# An antibody Fv against a YCII-related domain protein

The binder covers two helical stretches, a strand and adjoining loops on a YCII-related domain-containing protein from Pseudomonadota. Nothing here is measured in a laboratory: structures and outcomes alike are computed.

Target: MDINDNARGLLAKMLQKALYVALRTPNDLSRFGELLEAHLQWAIAAEQRGELFASGPFVEEGGAPGALGGMSIVRASSMEEAQQILARDPFIREGVYLPSIRKWLLMEGGVTVTLRFSDQSYLLR

Starting design: VH: QVQLVQSGAEVKKPGASVKVSCKASGYSLSKYGINWMRQAPGQGLEWMGWILAYFRLSKYADKFQGRVTFTLDTSISTAYMELSRLRSDDTAVYYCARTGGDISGFLYWGQGTLVTVSS VL: DVVMTQSPLSLPVTLGQPASISCRSSQSVVSEVGINFLHWYLQKPGQSPQLLIYKASNRASGVPDRFSGSGSGTDFTLKISRVEAEDVGVYYCMQSFQQPRTFGQGTKLEIK

The predicted pose of the binder on its target:
């Protein structure tokens, strides 16, 4: 691949943080209701352990969240570690959704945090 | 004490329809999906599909699409399977089944309903 | 559809002897996180099927430890270390990796 010097320079300045993206494709949605709470508890615990970068269901207009699947982005040092983290998700463990996992380099984008002293609140943008 | 109790045996003629009931107790039918299987005499098991109240969603195996309908009446905790345009090769024991929470696979089964289709 | 092929289809066994049943799937039933969506059931004469093994190797509650499951991907095995009279019936493997869910043809275990 021919990458010119200007493009190479731009790429060299970017974040290049390795993360693992799991797309959740519906498989046995008949078990969604019985496992939802356990899944949410897994997600909160994974977030608290620093394993979960971001996660959520896909939403279709007029549809229930998660009927078409969802996505989890995990912090892991290897594909094997990412697989182990995701295997503990009750939705994946029990086959409500099947995961498709890819290593992803976070290159560009941003998060803005507004802190407000008057009510000790924050906003993410 | 999860329990699934099915309606009694049925004898039908070709071209008729049959509706098998599956009454659930020991849990909320609105939360867990009900799967349906059948087993022809002396044959193996065949998955027909499932219904889930939560999403108001049903899945049918392609083989039965257009002939089978799953419904629920949550007020009486009962699932139904209706199979139309019956043929002699629809003679089978029909089962409802449910998974067991953290345990994959079908942990709880109804007792089965024999449907005989003969001319 | 994923075709599940069991071997043997008929399994006469002497009491107290081991038994082994093979299940092969036409496509892999292992997820990208290494979980095998393969389950084993026993249907005793005149009864509904009962779950023995889930996710290839986990015994369901109340299943004796003489039952064990192994395998991954497309090749799976159910073993009974010492066959007892109560083990008579038809054994089925089933995959839950893909819809439609599909069962093997069954293996009829009989006491010689």
């Amino acid at each position: 691949m021919d990458i010119n010097d200007n493009a190479r320079g731009l790429l060299a300045k970017m974040l290049q943080k390795a993360l693992y993206v799991a797309l959740r494709t519906p498989n046995d949605l008949s078990r969604f209701g019985e496992l939802l709470e356990a899944h949410l508890q897994w997600a909160i615990a994974a977030e608290q352990r620093g394993e979960l970068f971001a996660s959520g269901p896909f939403v279709e207009e007029g549809g229930a969240p998660g009927a078409l699947g969802g996505m989890s982005i995990v912090r892991a040092s290897s594909m094997e570690e990412a697989q182990q983290i995701l295997a503990r998700d009750p939705f994946i463990r029990e086959g409500v959704y099947l995961p498709s996992i890819r290593k992803w380099l976070l290159m560009e984008g941003g998060v803005t945090v507004t802190l407000r002293f008057s009510d000790q609140s924050y906003l993410l943008r | 004490q999860v329990q699934l109790v099915q309606s009694g045996a049925e004898v039908k003629k070709p071209g008729a329809s049959v509706k098998v009931s599956c009454k659930a107790s020991g849990y909320s039918l609105s939360k867990y999906g009900i799967n349906w299987m059948r087993q022809a005499p002396g044959q193996g098991l065949e998955w027909m599909g499932w219904i889930l109240a939560y999403f108001r969603l049903s899945k049918y195996a392609d083989k039965f699409q257009g002939r089978v309908t799953f419904t629920l009446d949550t007020s009486i905790s009962t699932a139904y399977m209706e199979l139309s345009r019956l043929r002699s090769d629809d003679t089978a024991v029909y089962y409802c089944a449910r998974t067991g929470g953290d345990i994959s696979g079908f942990l709880y089964w109804g007792q089965g309903t024999l449907v005989t289709v003969s001319s | 559809d994923v075709v599940m092929t069991q071997s043997p289809l008929s399994l006469p066994v002497t009491l107290g002897q081991p038994a082994s049943i093979s299940c092969r799937s036409s496509q892999s039933v292992v997820s990208e996180v290494g979980i095998n969506f393969l389950h084993w059931y026993l249907q005793k004469p005149g009864q509904s099927p009962q779950l023995l093994i889930y996710k290839a190797s986990n015994r369901a509650s109340g299943v004796p430890d003489r039952f064990s499951g192994s395998g991954s991907g497309t090749d799976f095995t159910l073993k009974i270390s010492r066959v007892e009279a109560e083990d008579v019936g038809v054994y089925y493997c089933m995959q839950s990796f893909q819809q439609p869910r599909t069962f093997g043809q069954g293996t009829k275990l009989e006491i010689k």

Binder residues are marked HC (heavy chain) or LC (light chain) and numbered sequentially along each chain; unmarked residues belong to the target. The HC lies mainly over L29 to E34, and the LC over N27 and residues from Q83 to I101. Each round modifies the best design so far, called the parent.

## Round 1

HC T99R, LC I35Q and LC F97V come together. The threonine hydrogen-bonds to R31 and E34, the isoleucine touches R93, and the phenylalanine meets L98.

Predicted binding is greatly reduced, and the parent stays. No reliable complex emerges. Arginine beside R31 may cause repulsion, but that substitution is not isolated.

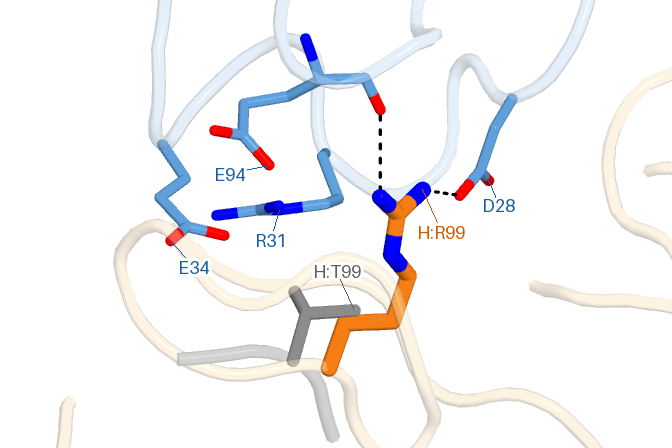
HC T99R near D28, R31, E34 and E94, with the old side chain gray, the new one orange and target residues blue. These views use one predicted model apiece and draw its polar contacts as dashes; only those that persist from model to model count as bonds in the text.

## Round 2

LC V33G removes a CDR-L1 side chain nestled among Q83, L86, A87 and P99.

Computed binding goes down, so valine remains. The binder cannot be placed with confidence; glycine probably leaves this largely nonpolar patch uncovered and loosens the loop.

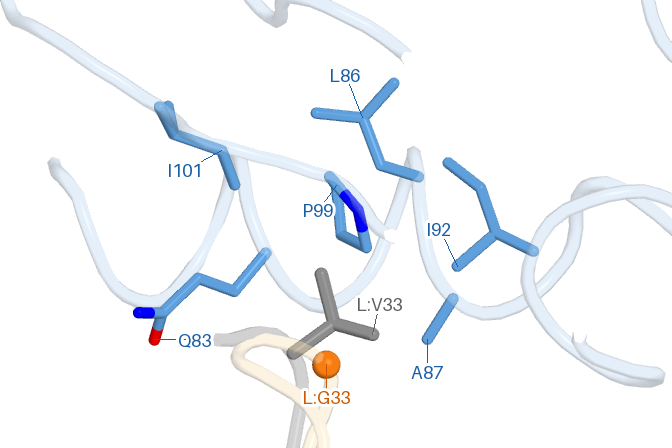
LC V33G with Q83, L86, A87 and P99.

## Round 3

HC D102N changes an aspartate that grazes R31, R93 and E94, while LC I35Y replaces the isoleucine against R93.

Predicted binding is improved, and this becomes the parent. Asparagine hydrogen-bonds to R93. Tyrosine lies against R93 and A87 and bonds to the A87 backbone. Either new attachment to this helical stretch could contribute.

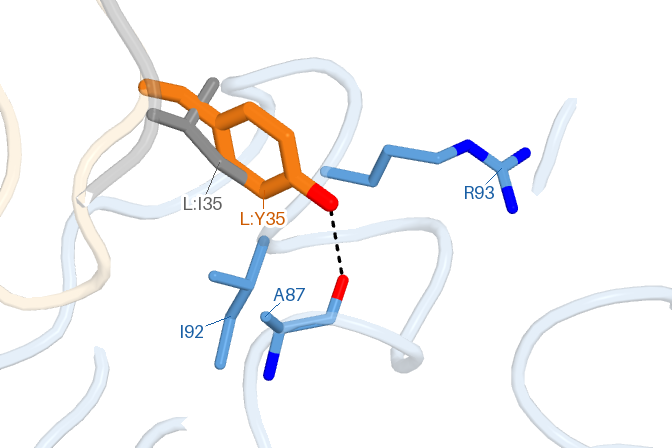
LC I35Y with A87, I92 and R93.

## Round 4

HC L52V shortens a side chain on S30, LC Y35I removes the tyrosine bonded to A87, and LC R101S removes an arginine bonded to N27.

Predicted binding is essentially unchanged, and the parent is kept. Valine still touches S30, isoleucine reaches only R93, and serine makes no lasting contact. Gains elsewhere, including a bond from the LC F97 backbone to N27, may offset the losses.

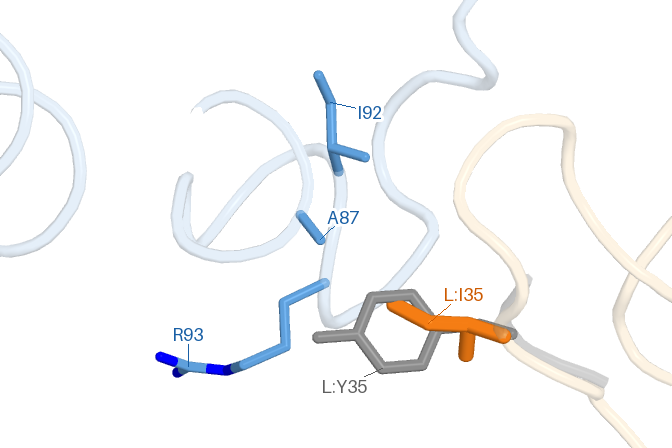
LC Y35I with A87, I92 and R93.

## Round 5

LC E32S replaces a glutamate that rests on S100 and hydrogen-bonds to the I101 backbone.

The substitution is predicted to be harmful and is dropped. Serine keeps a main-chain bond to Q83 but engages the backbone of P99 instead. It seems too short to follow the strand as glutamate does.

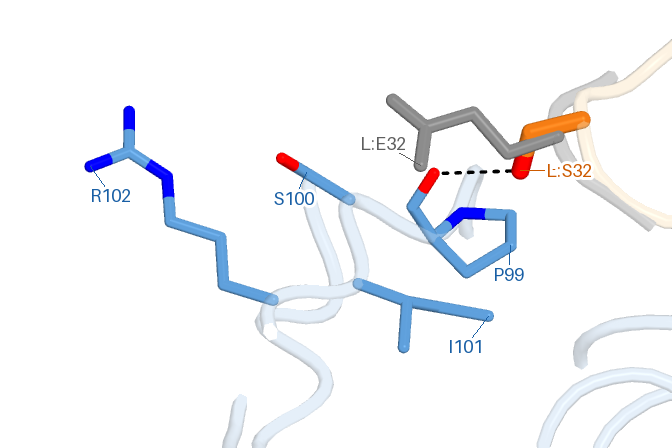
LC E32S with P99, S100, I101 and R102.

## Round 6

HC W50S removes a ring covering L29 and S30. LC S96Y enlarges a residue whose backbone bonds to N27.

Computed binding goes down, and neither is retained. Tyrosine adds packing and a hydrogen bond at D28, but the new serine has no stable partner. Losing tryptophan's broad face plausibly outweighs the gain.

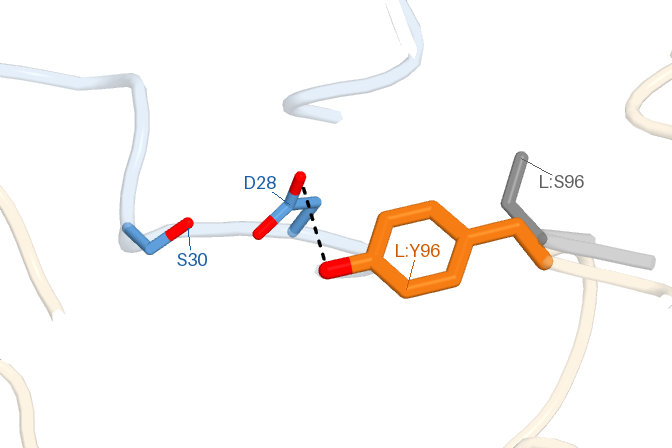
LC S96Y with D28 and S30.

## Round 7

HC G33S, HC I103V and LC V33E alter, respectively, a backbone partner of S30, a marginal neighbor of R31 and E94, and the valine on Q83, A87 and P99.

The set is predicted to be harmless but is not adopted. Serine bonds to the S30 backbone, and the new valine stays peripheral. Glutamate lies against A87, I92 and P99, where its methylene groups may supply packing that glycine cannot.

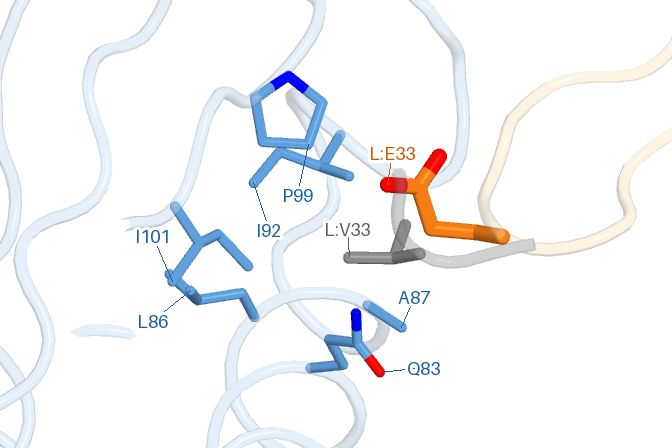
LC V33E with A87, I92 and P99.

## Round 8

HC N102G removes the CDR-H3 side chain bonded to R93.

Predicted binding is about unchanged, and asparagine stays. The glycine backbone bonds to E34, suggesting that the link to R93 is replaceable.

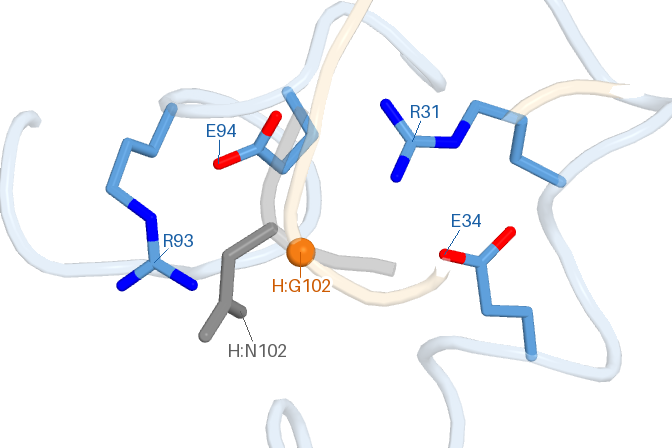
HC N102G with R31, E34, R93 and E94.

## Round 9

LC Y35I and LC R101S replace the side chains bonded to A87 and N27, now with HC L52 intact.

Predicted binding is reduced, leaving the parent in place. Isoleucine touches only R93, and serine holds no steady contact, so the lost bonds probably matter. Round 4 differs only by HC L52V, which appears to compensate there.

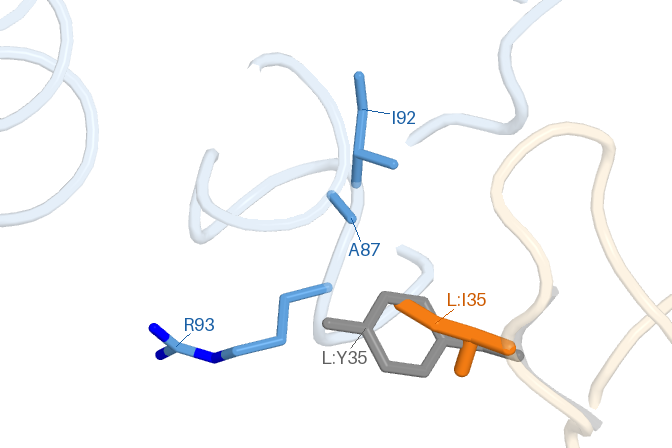
LC Y35I beside A87, I92 and R93.

## Round 10

HC G101K, HC S104H and LC E32M alter three hydrogen-bonding sites: the glycine backbone engages R31 and E34, the serine E94, and the glutamate Q83 and I101.

Computed binding goes down sharply, and all are discarded. The modelled complex is too uncertain to assign contacts. Bulkier residues may crowd CDR-H3, while methionine lacks glutamate's carboxylate.

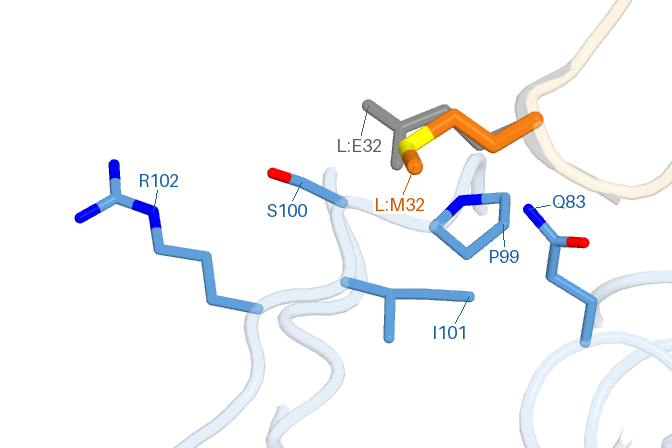
LC E32M with Q83, S100 and I101.

## Round 11

HC Y32N replaces a ring against E34. LC F37Y adds a hydroxyl to the ring over E94, G95 and L98.

The pair is predicted to be harmful and is set aside. Asparagine bonds to E34 and tyrosine to the I92 backbone, but packing on E94 disappears, and HC K31 and HC T99 lose E34. The new bonds may not repay these losses.

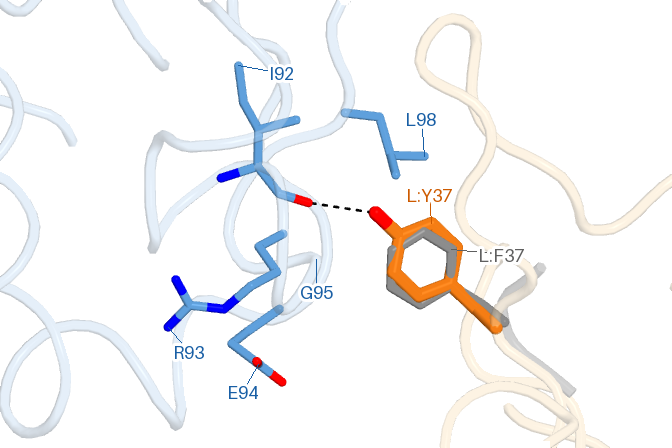
LC F37Y with I92, E94, G95 and L98.

## Round 12

LC Y35I and LC R101Y exchange the hydrogen-bond partners of A87 and N27.

Predicted binding is reduced, so the parent stands. Isoleucine touches A87 and R93 without hydrogen bonding, the new tyrosine engages D28, and HC N102 loses its bond to R93. Contact with D28 apparently cannot make up the difference.

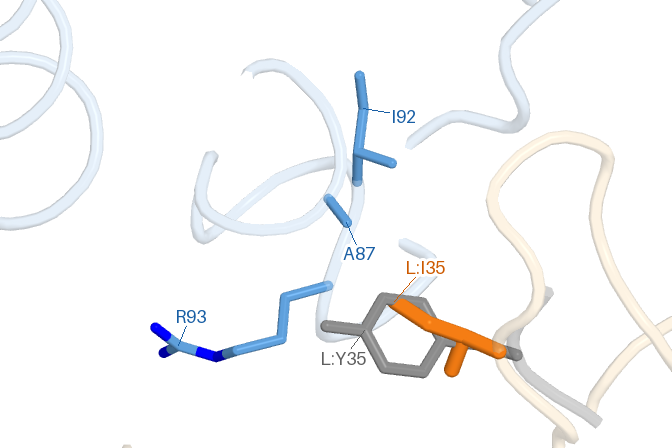
LC Y35I near A87, I92 and R93.

## Round 13

HC Y32D puts an acid in place of the CDR-H1 ring against E34.

Computed binding goes up, giving a new parent. Aspartate sits near the like-charged E34, so its own contacts do not explain the gain. The binder may settle differently: HC L52 now reaches L29, HC F55 reaches G66 and LC Y35 reaches I92, although bonds to S30 and E34 are lost.

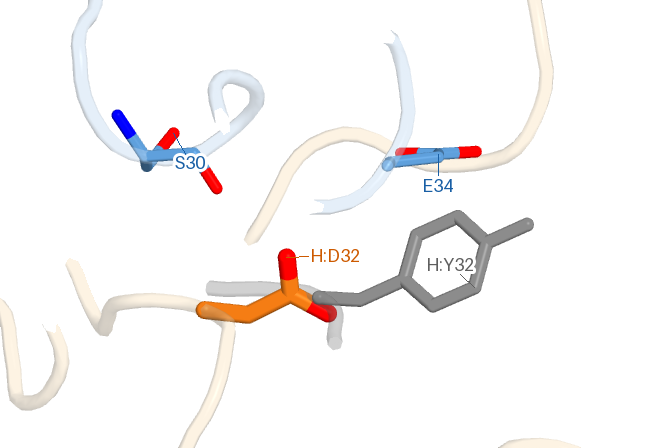
HC Y32D with S30 and E34.

## Round 14

HC L52V, HC F55I and HC T99S each shrink a side chain. The leucine touches L29 and S30, the phenylalanine spans L29, F32, A64, G66 and A67, and the threonine meets R31.

Together they are predicted to be helpful and are carried forward. Valine keeps S30, isoleucine keeps L29, F32 and A64, and serine keeps R31. HC G33 regains its backbone bond to S30, and HC Y54 gains the target's G33 and L36. Smaller residues may let the loops seat more closely.

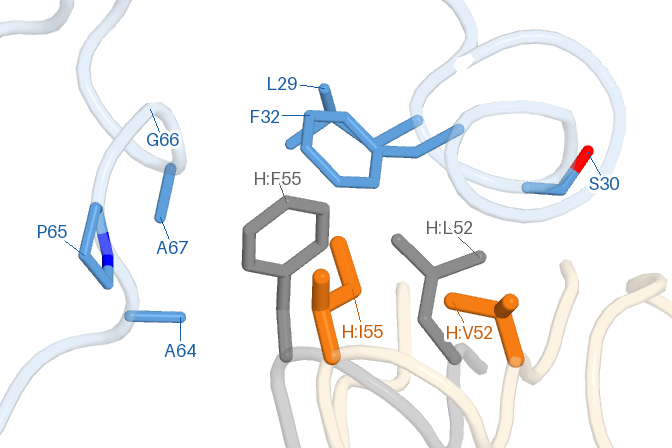
HC F55I and HC L52V with L29, S30, F32 and A64.

## Round 15

HC I55V trims the residue on L29, F32 and A64, HC N102K replaces a partner of R93, and LC Y35Q removes the ring on A87 and R93.

Predicted binding is greatly reduced, and the parent remains. Valine loses L29, lysine only brushes E94, and glutamine loses A87. Weakening both ends of the interface at once probably accounts for the large drop.

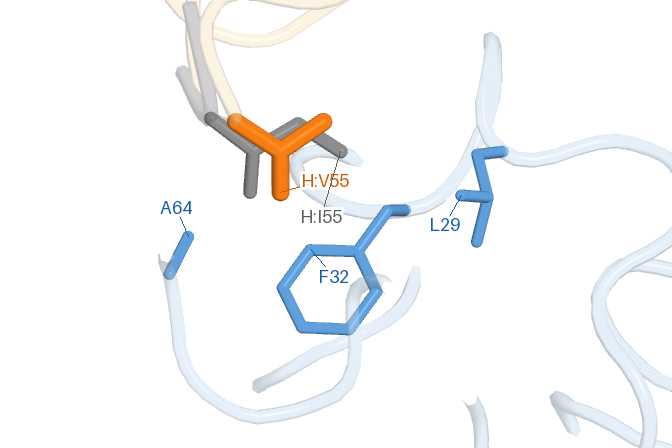
HC I55V with L29, F32 and A64.

## Round 16

HC V52F enlarges the residue on S30, and HC N102G removes the amide bonded to R93.

Computed binding goes down, and neither is kept. Phenylalanine reaches L29, S30 and F32, while glycine makes only glancing contact. HC Y54 loses the target's G33 and L36, and HC I55 loses F32. Since the glycine is tolerated in an earlier parent, the likelier cause is the ring displacing its neighbors.

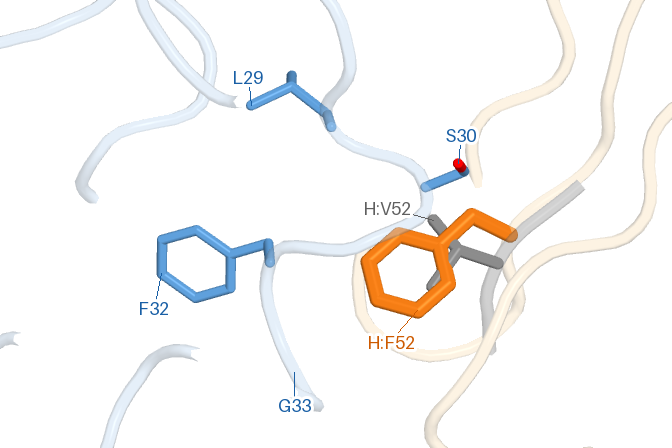
HC V52F with the target's L29, S30, F32 and G33.

## The final design

The best design comes from round 14, and its predicted binding is greatly improved over the start, with a confidently modelled interface. It carries HC Y32D, HC L52V, HC F55I, HC T99S, HC D102N and LC I35Y.

Final sequence: VH: QVQLVQSGAEVKKPGASVKVSCKASGYSLSKDGINWMRQAPGQGLEWMGWIVAYIRLSKYADKFQGRVTFTLDTSISTAYMELSRLRSDDTAVYYCARSGGNISGFLYWGQGTLVTVSS VL: DVVMTQSPLSLPVTLGQPASISCRSSQSVVSEVGYNFLHWYLQKPGQSPQLLIYKASNRASGVPDRFSGSGSGTDFTLKISRVEAEDVGVYYCMQSFQQPRTFGQGTKLEIK

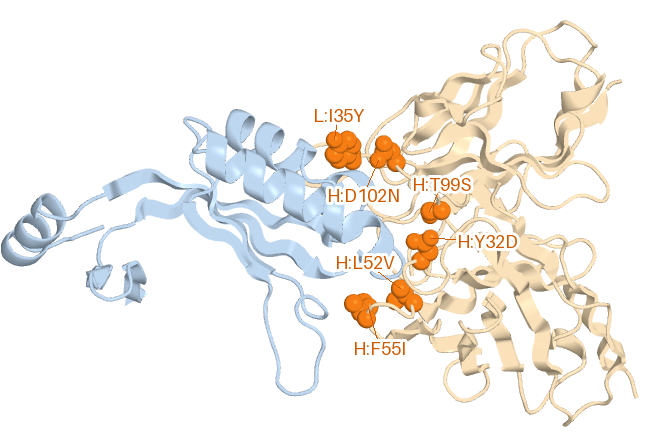
The final complex, with the target pale blue, the binder pale orange and substituted side chains as orange spheres.

## What the target wants

Around L29, S30 and F32, the predictions favor aromatic HC W50 flanked by compact aliphatic residues, HC V52 and HC I55. Near R31, E34 and E94, they favor keeping HC 99, HC 101 and HC 104 small. They also prefer aspartate to tyrosine at HC 32, for reasons the contacts leave unclear.

Across the rest of the site, they favor LC E32 reaching the strand backbone, a side chain at LC 33 that covers A87 and P99, LC Y35 bridging A87 and R93, LC F37 over L98, and LC R101 bonded to N27.

The predictions disfavor glycine at LC 33 and serine at LC 32, each tested alone. Evidence from combined substitutions is less direct, but argues against bulk at HC 52 or the small CDR-H3 positions, and against trading established packing for extra hydrogen bonds.